Design review of a nanobody against an archaeal DUF59 protein

The target was a DUF59 domain-containing protein from Archaea, possibly a single domain of it: MKPKKVLAVKRRLTRLIGTWKDPHTEQSLSETSQIQGLEVTETGKVNIAVVPERPHCPCCLFDLRDLRLKITQIKGVTSVEMIVTGVPAAERWTRVLNPQ

The starting nanobody, numbered sequentially rather than by an antibody scheme, was: EVQLVESGGGVVQPGGSLRLSCAASGFTLDLSLNYWYRQAAGIERELIASISTGDTIRYVKSVKGRFTISRDNSENTMYLQMNSLRAEDTGLYYCATRLLFNLENPGKLHWGQGTLVTVSS

Predicted complex (target, then binder):
């Protein structure tokens, strides 16, 4: 994928995250500390590191799952890996969010 | 290298206006979260305005209706238009950014050096 196409994917992803409402606040997801970092590769893989707003909240898990599904629908995205950190059950969150 | 350079500060009378600029290099503003902060003497640095990656704009109550944040992506520059200035707006004004596309240093704020705004009669 050419650099300008990678940039277009980054801009689409940025717009999605910037308008995605957090389930516990009125802030967009990008305005909170939840998004720790992003990467878009030349093959269209999206890597996203997140810290859930609350460590034991099913609402947060379902919201992140829905977000991941929306990211898979972005033009130019071929795969999505969402890595959860900063909570006690981070490995379980990551496994649940990234189905085989 | 990520760099932010503020300009446009100065001395102005109460009720006056100033426009601050934040020129960015080493990254693109529309792929990051961008902020204006200010710091008065003896007080912690205060967030006053933000523009998010989805162009959502937020202000603290003390500046809402008087200050306007904007971004010019073609010049990679962010602005703060300050109207109806008051003595309590005196302070050092900083732009700051958080890169979204950086997995190595998540959550890190990059700061400019600041530009001084003095509101006095």
């Amino acid at each position: 994928m050419k650099p300008k196409k990678v940039l277009a994917v980054k801009r689409r992803l940025t717009r999605l995250i910037g308008t995605w409402k957090d389930p516990h606040t009125e802030q967009s997801l990008s305005e909170t500390s939840q998004i720790q970092g992003l990467e878009v590769t030349e093959t269209g893989k999206v890597n996203i590191a997140v810290v859930p707003e609350r460590p034991h909240c099913p609402c947060c898990l379902f919201d992140l799952r829905d977000l991941r599904l929306k990211i898979t629908q972005i033009k130019g995205v071929t795969s999505v890996e969402m890595i959860v950190t900063g909570v006690p059950a981070a490995e379980r969150w990551t496994r649940v969010l990234n189905p085989q | 290298e990520v760099q932010l350079v503020e300009s446009g500060g100065g001395v102005v009378q109460p009720g006056g206006s100033l426009r601050l600029s934040c020129a960015a290099s080493g990254f693109t503003l529309d792929l990051s979260l961008n902020y204006w902060y200010r710091q008065a003497a003896g007080i912690e640095r205060e967030l006053i305005a933000s523009i998010s990656t989805g162009d959502t704009i937020r202000y603290v109550k003390s500046v809402k209706g008087r200050f306007t944040i904007s971004r010019d992506n073609s010049e990679n520059t962010m602005y703060l238009q300050m109207n109806s200035l008051r003595a309590e707006d005196t302070g050092l004004y900083y732009c700051a950014t958080r890169l979204l596309f950086n997995l190595e240093n998540p959550g890190k704020l990059h700061w400019g050096q600041g530009t001084l705004v003095t509101v006095s009669s």

Every structure and binding outcome here was predicted by computation, and none was measured.

The first candidate was T53I+N102T. In CDR2, Thr53 lay against target Thr14 and hydrogen-bonded to its backbone and to Ser30, while Asn102 in CDR3 only grazed the target strand from Gln36 to Leu38. Next to the starting design, the variant was predicted to bind about equally well, so the start remained the baseline. Ile53 packed against target Thr14, Ile17 and Ser30 and bonded to Ser30 through its backbone, and Thr102 paired backbones with target Leu38. Binder Phe101 gained target Val40, while binder Leu33 lost Ser30. Nonpolar packing may have compensated for the missing hydroxyl at 53.

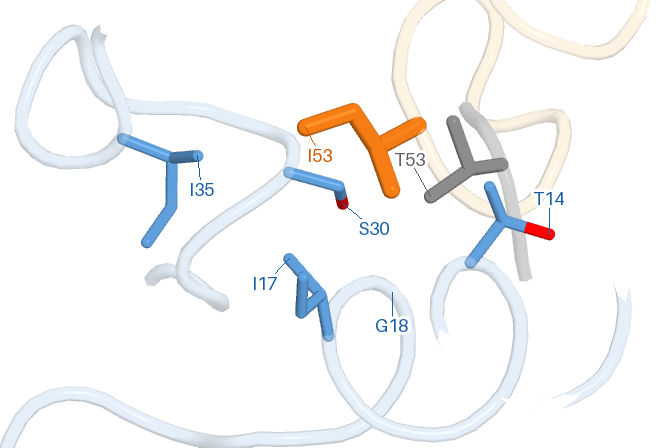
T53I near target Thr14, Ile17 and Ser30, with the old side chain gray, the new one orange and target residues blue. Throughout, dashed lines are the polar contacts of just the one model drawn; only those that persist from model to model count as bonds in the text.

The next candidate was D30E+L33N+N102D. In CDR1, Asp30 formed a salt bridge with target Arg11 and Leu33 rested on target Ser30, while Asn102 skimmed the strand. In silico, the swaps left affinity about the same, and they were not kept. Glu30 preserved the bridge and added packing against Arg11, Asn33 hydrogen-bonded to the target's Ser30 backbone, and Asp102 stayed peripheral. Retaining the charge and exchanging one small contact for another probably changed little.

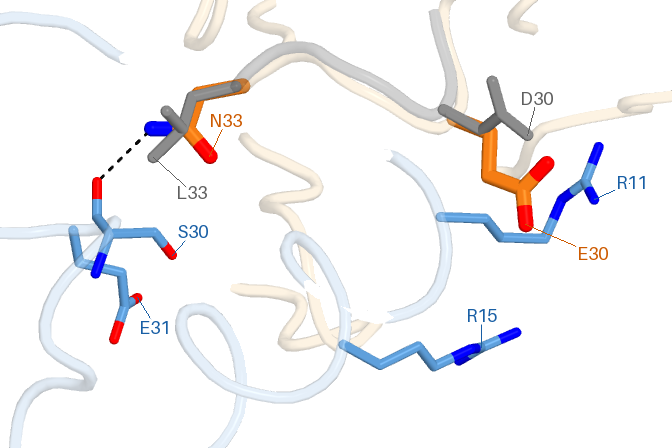
D30E+L33N near target Arg11, Arg15, Ser30 and Glu31.

D30N+P106H+G107N altered the same bridging aspartate and two CDR3 residues, Pro106, which sat against target Gln36, and Gly107, which brushed it. Judged against the baseline, predicted binding was greatly diminished, and the candidate was dropped. No reliable complex emerged, so there were no new contacts to read. Losing the charge or reshaping the loop could have been responsible, since proline and glycine both have unusual backbone preferences.

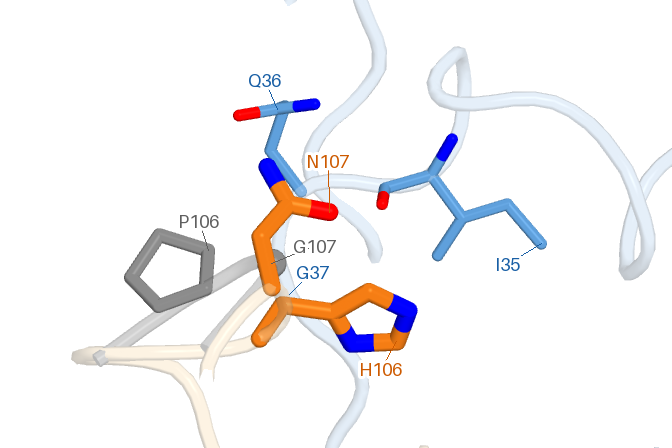
P106H+G107N beside target Ile35, Gln36 and Gly37.

In L31E+T53N+G54L, the outgoing Leu31 of CDR1 lay along target Lys10 and Arg11, Thr53 engaged target Thr14 and Ser30, and Gly54 just reached target Gly18 and Thr19. The variant was predicted to bind far worse than the baseline and was discarded. Its position on the target was uncertain. Glutamate may have been a poor substitute against the nonpolar stems of lysine and arginine, despite its complementary charge, or leucine may have lacked room at 54.

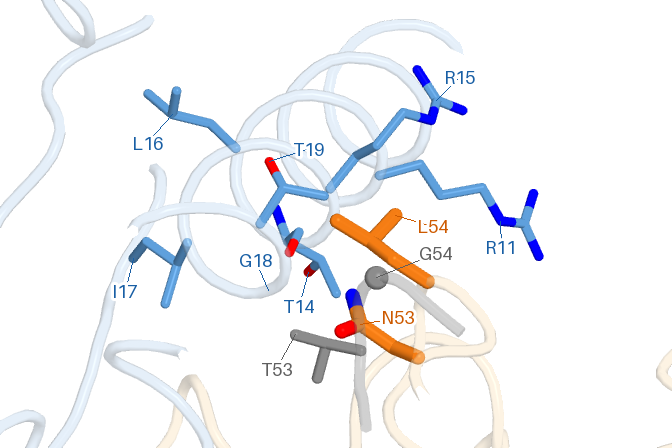
T53N+G54L laid onto the baseline pose, near target Thr14, Ile17, Gly18 and Thr19.

R58L+F101V replaced Arg58 of CDR2, which packed and formed a salt bridge with target Glu31, and Phe101 of CDR3, which sat between the target's helical Lys10 and Leu13 and its strand residue Leu38. Computed affinity fell sharply, and the baseline stood. The binder could not be placed with confidence. Leucine cannot form a salt bridge and valine has much less reach than phenylalanine, so either swap could have caused the fall.

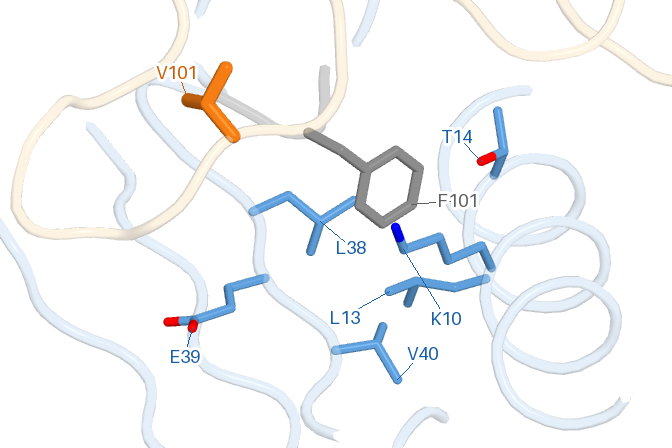
F101V among target Lys10, Leu13, Leu38 and Val40.

S52F+T53V+G107R changed Thr53 along with two lightly engaged residues: Ser52 in CDR2, near target Gly18, Ser28, Ser30 and Glu31, and Gly107, near target Gln36. The swaps conferred improved predicted binding, and this candidate became the baseline. Phe52 lay against target Ser30 and Glu31, Val53 packed against Thr14 and Ser30 with a backbone hydrogen bond to the latter, and Arg107 hydrogen-bonded to target Gln36. Binder Arg98, Leu100 and Phe101 also picked up the target's Gln36 backbone, Thr14 and Val40, respectively, while Leu33 drew away from Ser30. Larger side chains plausibly filled unused space, though no single swap could be credited.

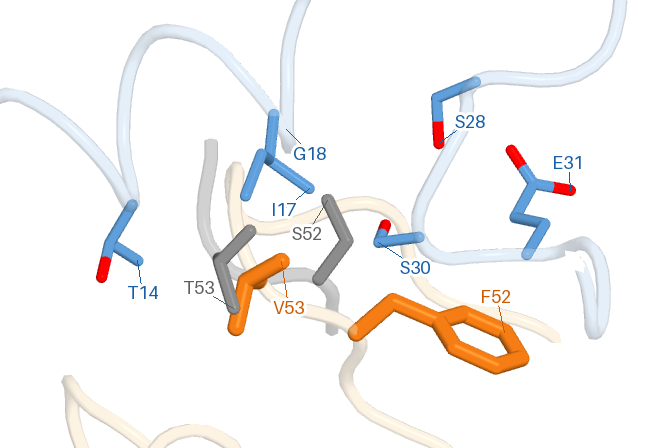
S52F+T53V facing target Thr14, Ser28, Ser30 and Glu31.

R98K+R107Y exchanged two CDR3 arginines. Arg98 hydrogen-bonded to the target backbone at Ile35 and Gln36, and Arg107 to Gln36. Next to the baseline, the variant was expected to bind far worse, and both arginines stayed. Lys98 found no stable partner, whereas Tyr107 leaned on target Ser33 and Gln36. Phe52 lost its packing and Val53 its hydrogen bond with target Ser30, and Leu100 stopped packing against target Leu38. These scattered losses suggested that the whole binder had shifted, which may have mattered more than the arginines' own bonds.

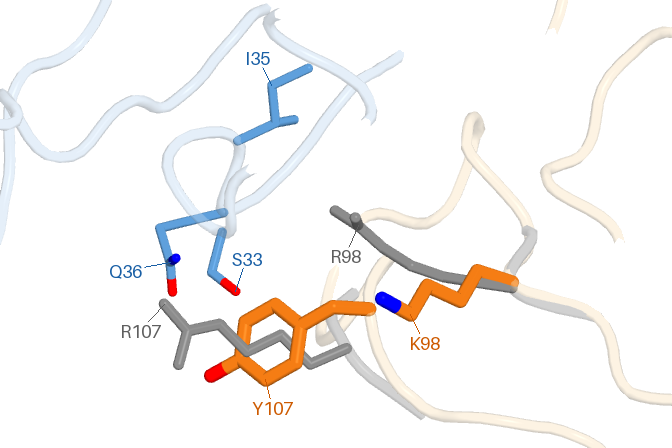
R98K+R107Y near target Ser33, Ile35 and Gln36, with the old binder laid onto the new pose.

D30T+L33E+L103S involved Asp30, paired with target Arg11, Leu33, at the fringe of target Ser30, and Leu103 of CDR3, which covered target Gly37, Leu38, Glu39 and Asn47. In silico, affinity dropped steeply, and the swaps were abandoned. There was no dependable bound structure. Serine probably could not cover the strands as leucine had, although the lost salt bridge and the new charge at 33 were also suspects.

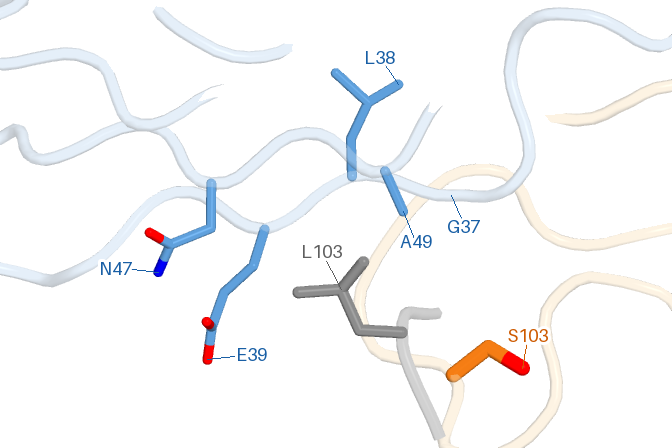
L103S laid onto the baseline pose, over target Gly37, Leu38, Glu39 and Asn47.

T56N+F101R+N102I came next. Thr56 in CDR2 touched target Glu31, Phe101 nestled among target Lys10, Leu13, Leu38 and Val40, and Asn102 now shared a backbone hydrogen bond with Leu38. Modelled binding was much weaker than the baseline's, and nothing was carried forward. With no trustworthy complex to inspect, a likely but unproven cause was the cost of putting arginine's charge into a largely nonpolar pocket.

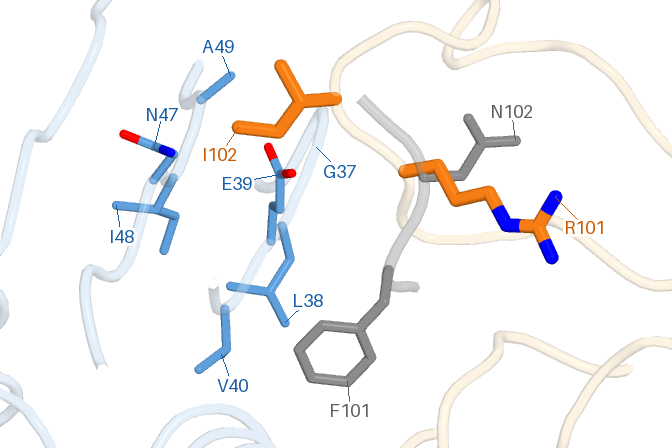
F101R+N102I beside target Gly37, Leu38, Glu39 and Val40.

L100V was a single swap in CDR3, where Leu100 packed against target Thr14 and Leu38 and paired backbones with Leu38. The variant was predicted to bind far worse, so leucine stayed. No convincing binding arrangement was found. Valine is also nonpolar, but it is shorter and branches closer to the backbone, so this site appeared to depend on leucine's reach and shape.

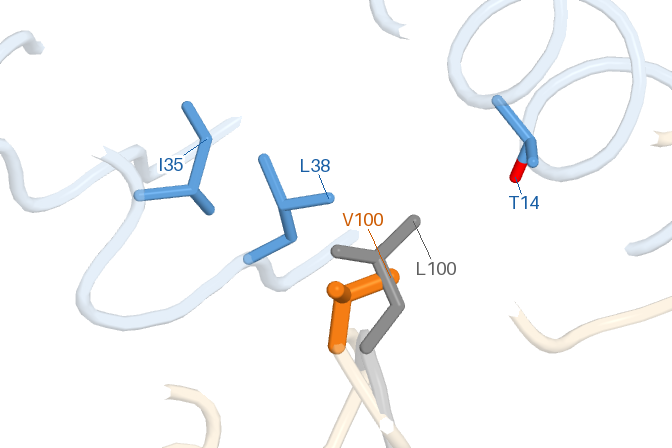
L100V with target Thr14, Ile35 and Leu38.

T56Y put an aromatic ring where the binder's threonine had met target Glu31. Computed affinity was far lower, and the swap was rejected. The variant's contacts could not be established, but a long, rigid side chain may have been too much for the space between CDR2 and the target.

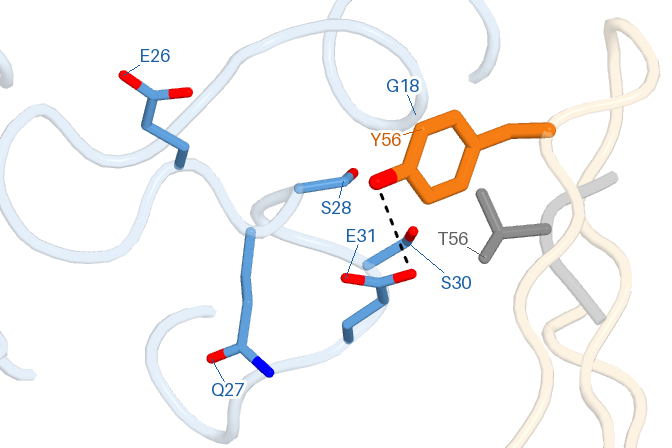
T56Y near target Gly18, Ser28, Ser30 and Glu31.

T28F+L33H changed two marginal CDR1 residues, Thr28 near target Arg11 and Leu33 near target Ser30. Judged against the baseline, the pair improved predicted binding and was adopted. Phe28 reached Leu7 on the target helix, His33 rested on target Ser30, and Phe101 added target Thr14 as Leu100 gave it up. Arg98 lost its bonds to the target's Ile35 and Gln36 backbone, so those were apparently dispensable here. Extending nonpolar contact along the helix was a plausible source of the gain, though the swaps were not separated.

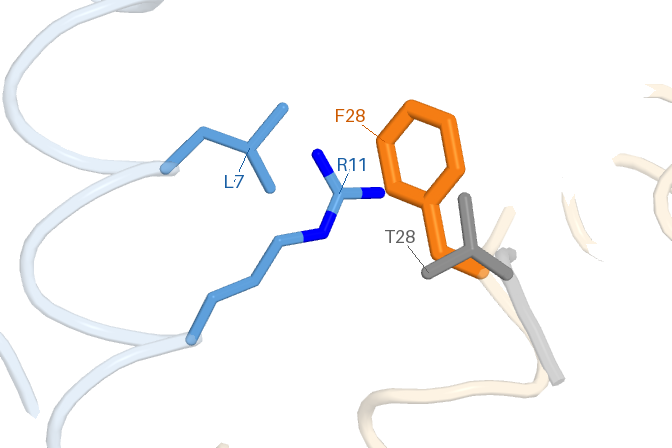
T28F beside target Leu7 and Arg11.

T56I returned to the CDR2 threonine lying against target Glu31. The variant was predicted to bind better than the baseline and replaced it. Ile56 kept Glu31 and also reached target Gly18 and Ser28, while binder His33 lost its packing with Ser30. Isoleucine branches as threonine does but is nonpolar and a little larger, so it probably filled a modest space that tyrosine could not fit.

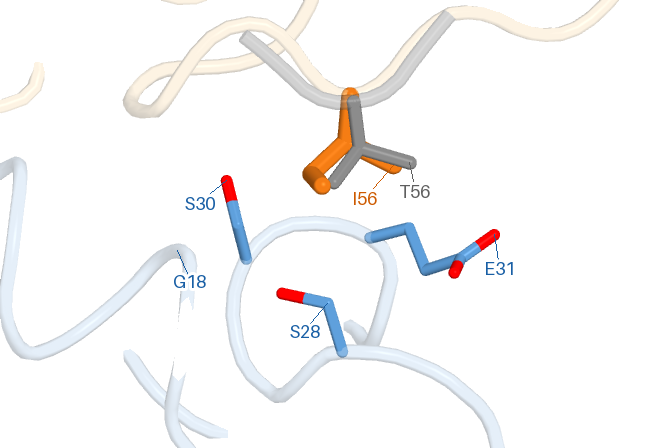
T56I among target Gly18, Ser28, Ser30 and Glu31.

F28L+F101Q replaced two binder rings, Phe28 on target Leu7 and Phe101 among target Lys10, Leu13, Thr14, Leu38 and Val40. In silico, affinity declined greatly, and both phenylalanines were retained. The modelled complex was too uncertain to interpret. A polar amide in the pocket seemed a likelier cause than leucine at 28, which at least remained nonpolar.

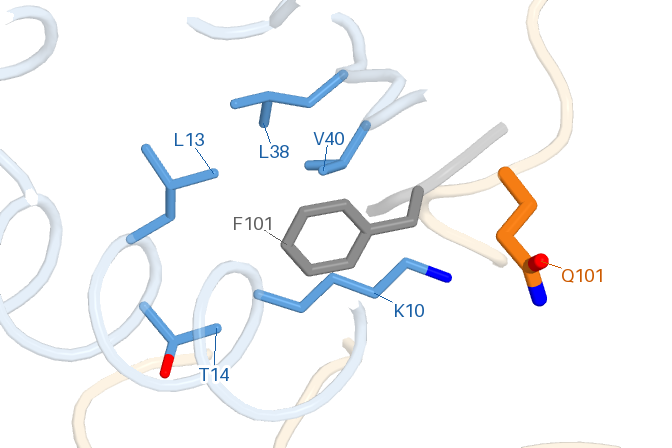
F101Q laid onto the baseline pose, among target Lys10, Leu13, Thr14, Leu38 and Val40.

N102Q+K108E lengthened Asn102, whose backbone bonded to that of target Leu38, and reversed the charge of Lys108, a CDR3 residue with no lasting target contact. The pair conferred no clear change in predicted binding, and the baseline was kept. Gln102 maintained the backbone bond and Glu108 remained unengaged, although Arg107 lost its hydrogen bond to target Gln36. Presumably neither swapped side chain contributed much to the interface.

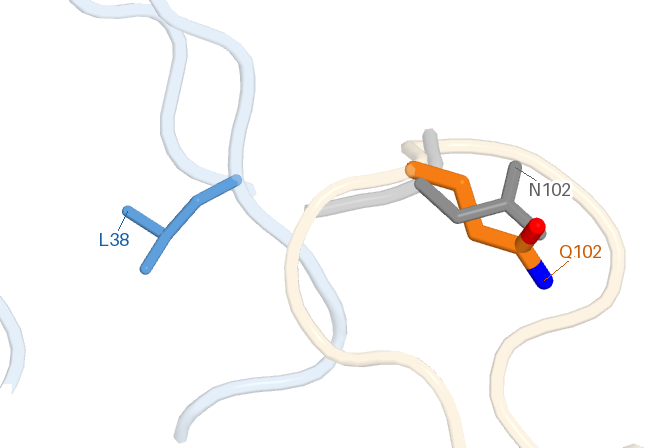
N102Q next to target Leu38.

R98Y+F101G changed Arg98, by then only skimming target Ile35 and Gln36, and removed the Phe101 side chain from between the target's helix and strand. The variant was expected to bind far worse than the baseline and was set aside. It had no well-defined placement. Glycine would have emptied the pocket and loosened CDR3, though a contribution from Tyr98 could not be excluded.

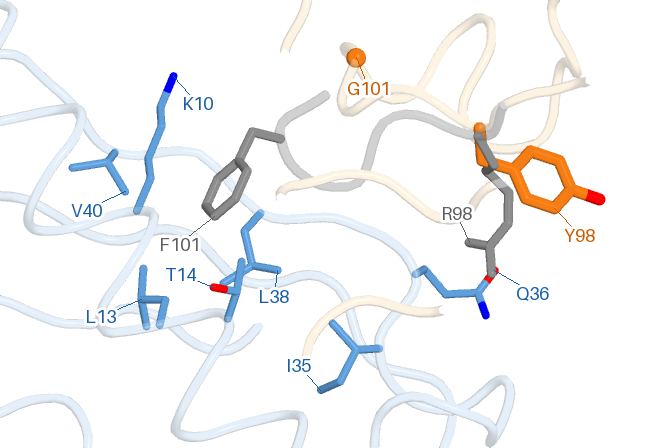
R98Y+F101G laid onto the baseline pose, near target Lys10, Leu13, Ile35, Gln36 and Leu38.

F101Y+N102W added a hydroxyl to the ring in that pocket and enlarged the neighbouring residue, whose backbone paired with target Leu38. Computed affinity was much lower, and neither swap was kept. Tyr101 still packed against target Lys10, Leu13 and Leu38 and hydrogen-bonded to Thr14 and the Lys10 backbone, but no longer packed against Thr14 or Val40. Trp102 lay on target Gly37 without the Leu38 backbone bond. Binder Leu103 lost target Asn47, while Leu31 and His33 gained target Thr14 and Ser30, respectively. Either swap may have pulled CDR3 out of line with the strand, at a cost the new hydrogen bonds did not repay.

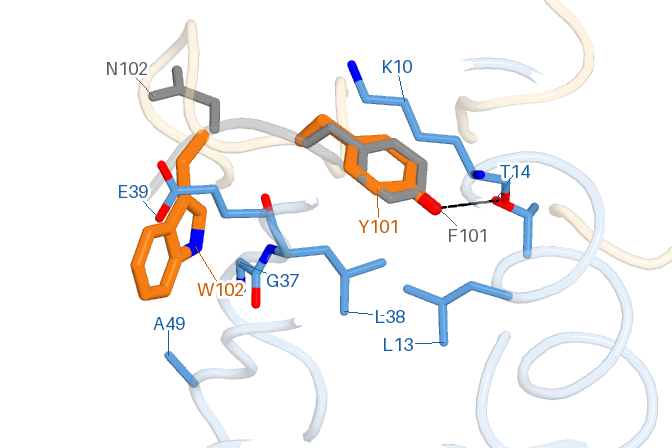
F101Y+N102W with target Lys10, Leu13, Thr14, Gly37 and Leu38.

The best design carried T28F+L33H+S52F+T53V+T56I+G107R, had a confidently modelled interface and was predicted to bind far better than the start: EVQLVESGGGVVQPGGSLRLSCAASGFFLDLSHNYWYRQAAGIERELIASIFVGDIIRYVKSVKGRFTISRDNSENTMYLQMNSLRAEDTGLYYCATRLLFNLENPRKLHWGQGTLVTVSS

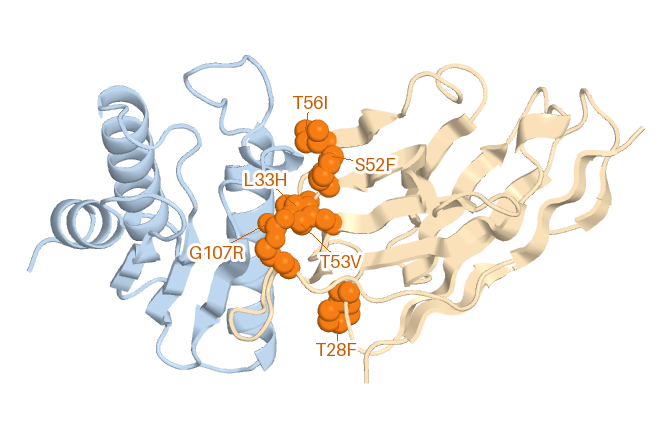
The whole final complex, with the target pale blue, the binder pale orange and side chains that differ from the start as orange spheres.

The predictions favored a nonpolar CDR3 core laid along the target strand around Leu38. This meant leucine at binder position 100, phenylalanine at 101 between helix and strand, leucine at 103 across the strand surface, and backbone hydrogen bonds from 100 and 102. Even valine failed at 100, and every candidate that replaced Phe101 fared far worse, although each carried another swap. Position 102 tolerated threonine, aspartate and glutamine.

Around that core, the predictions favored phenylalanine at binder position 28 against target Leu7, phenylalanine at 52 against target Ser30 and Glu31, and compact, branched nonpolar residues at 53 and 56. Among the adopted swaps, only T56I was shown to help alone. The best design also kept salt bridges from Asp30 to target Arg11 and from Arg58 to target Glu31, with Leu31 on the helix and Pro106 and Arg107 at target Gln36. The clearest things to avoid were a shorter side chain at 100 and a large ring at 56. Combined swaps further argued, less directly, against small or polar residues at 101 and 103, bulk at 54 and 102, and the loss of either salt bridge.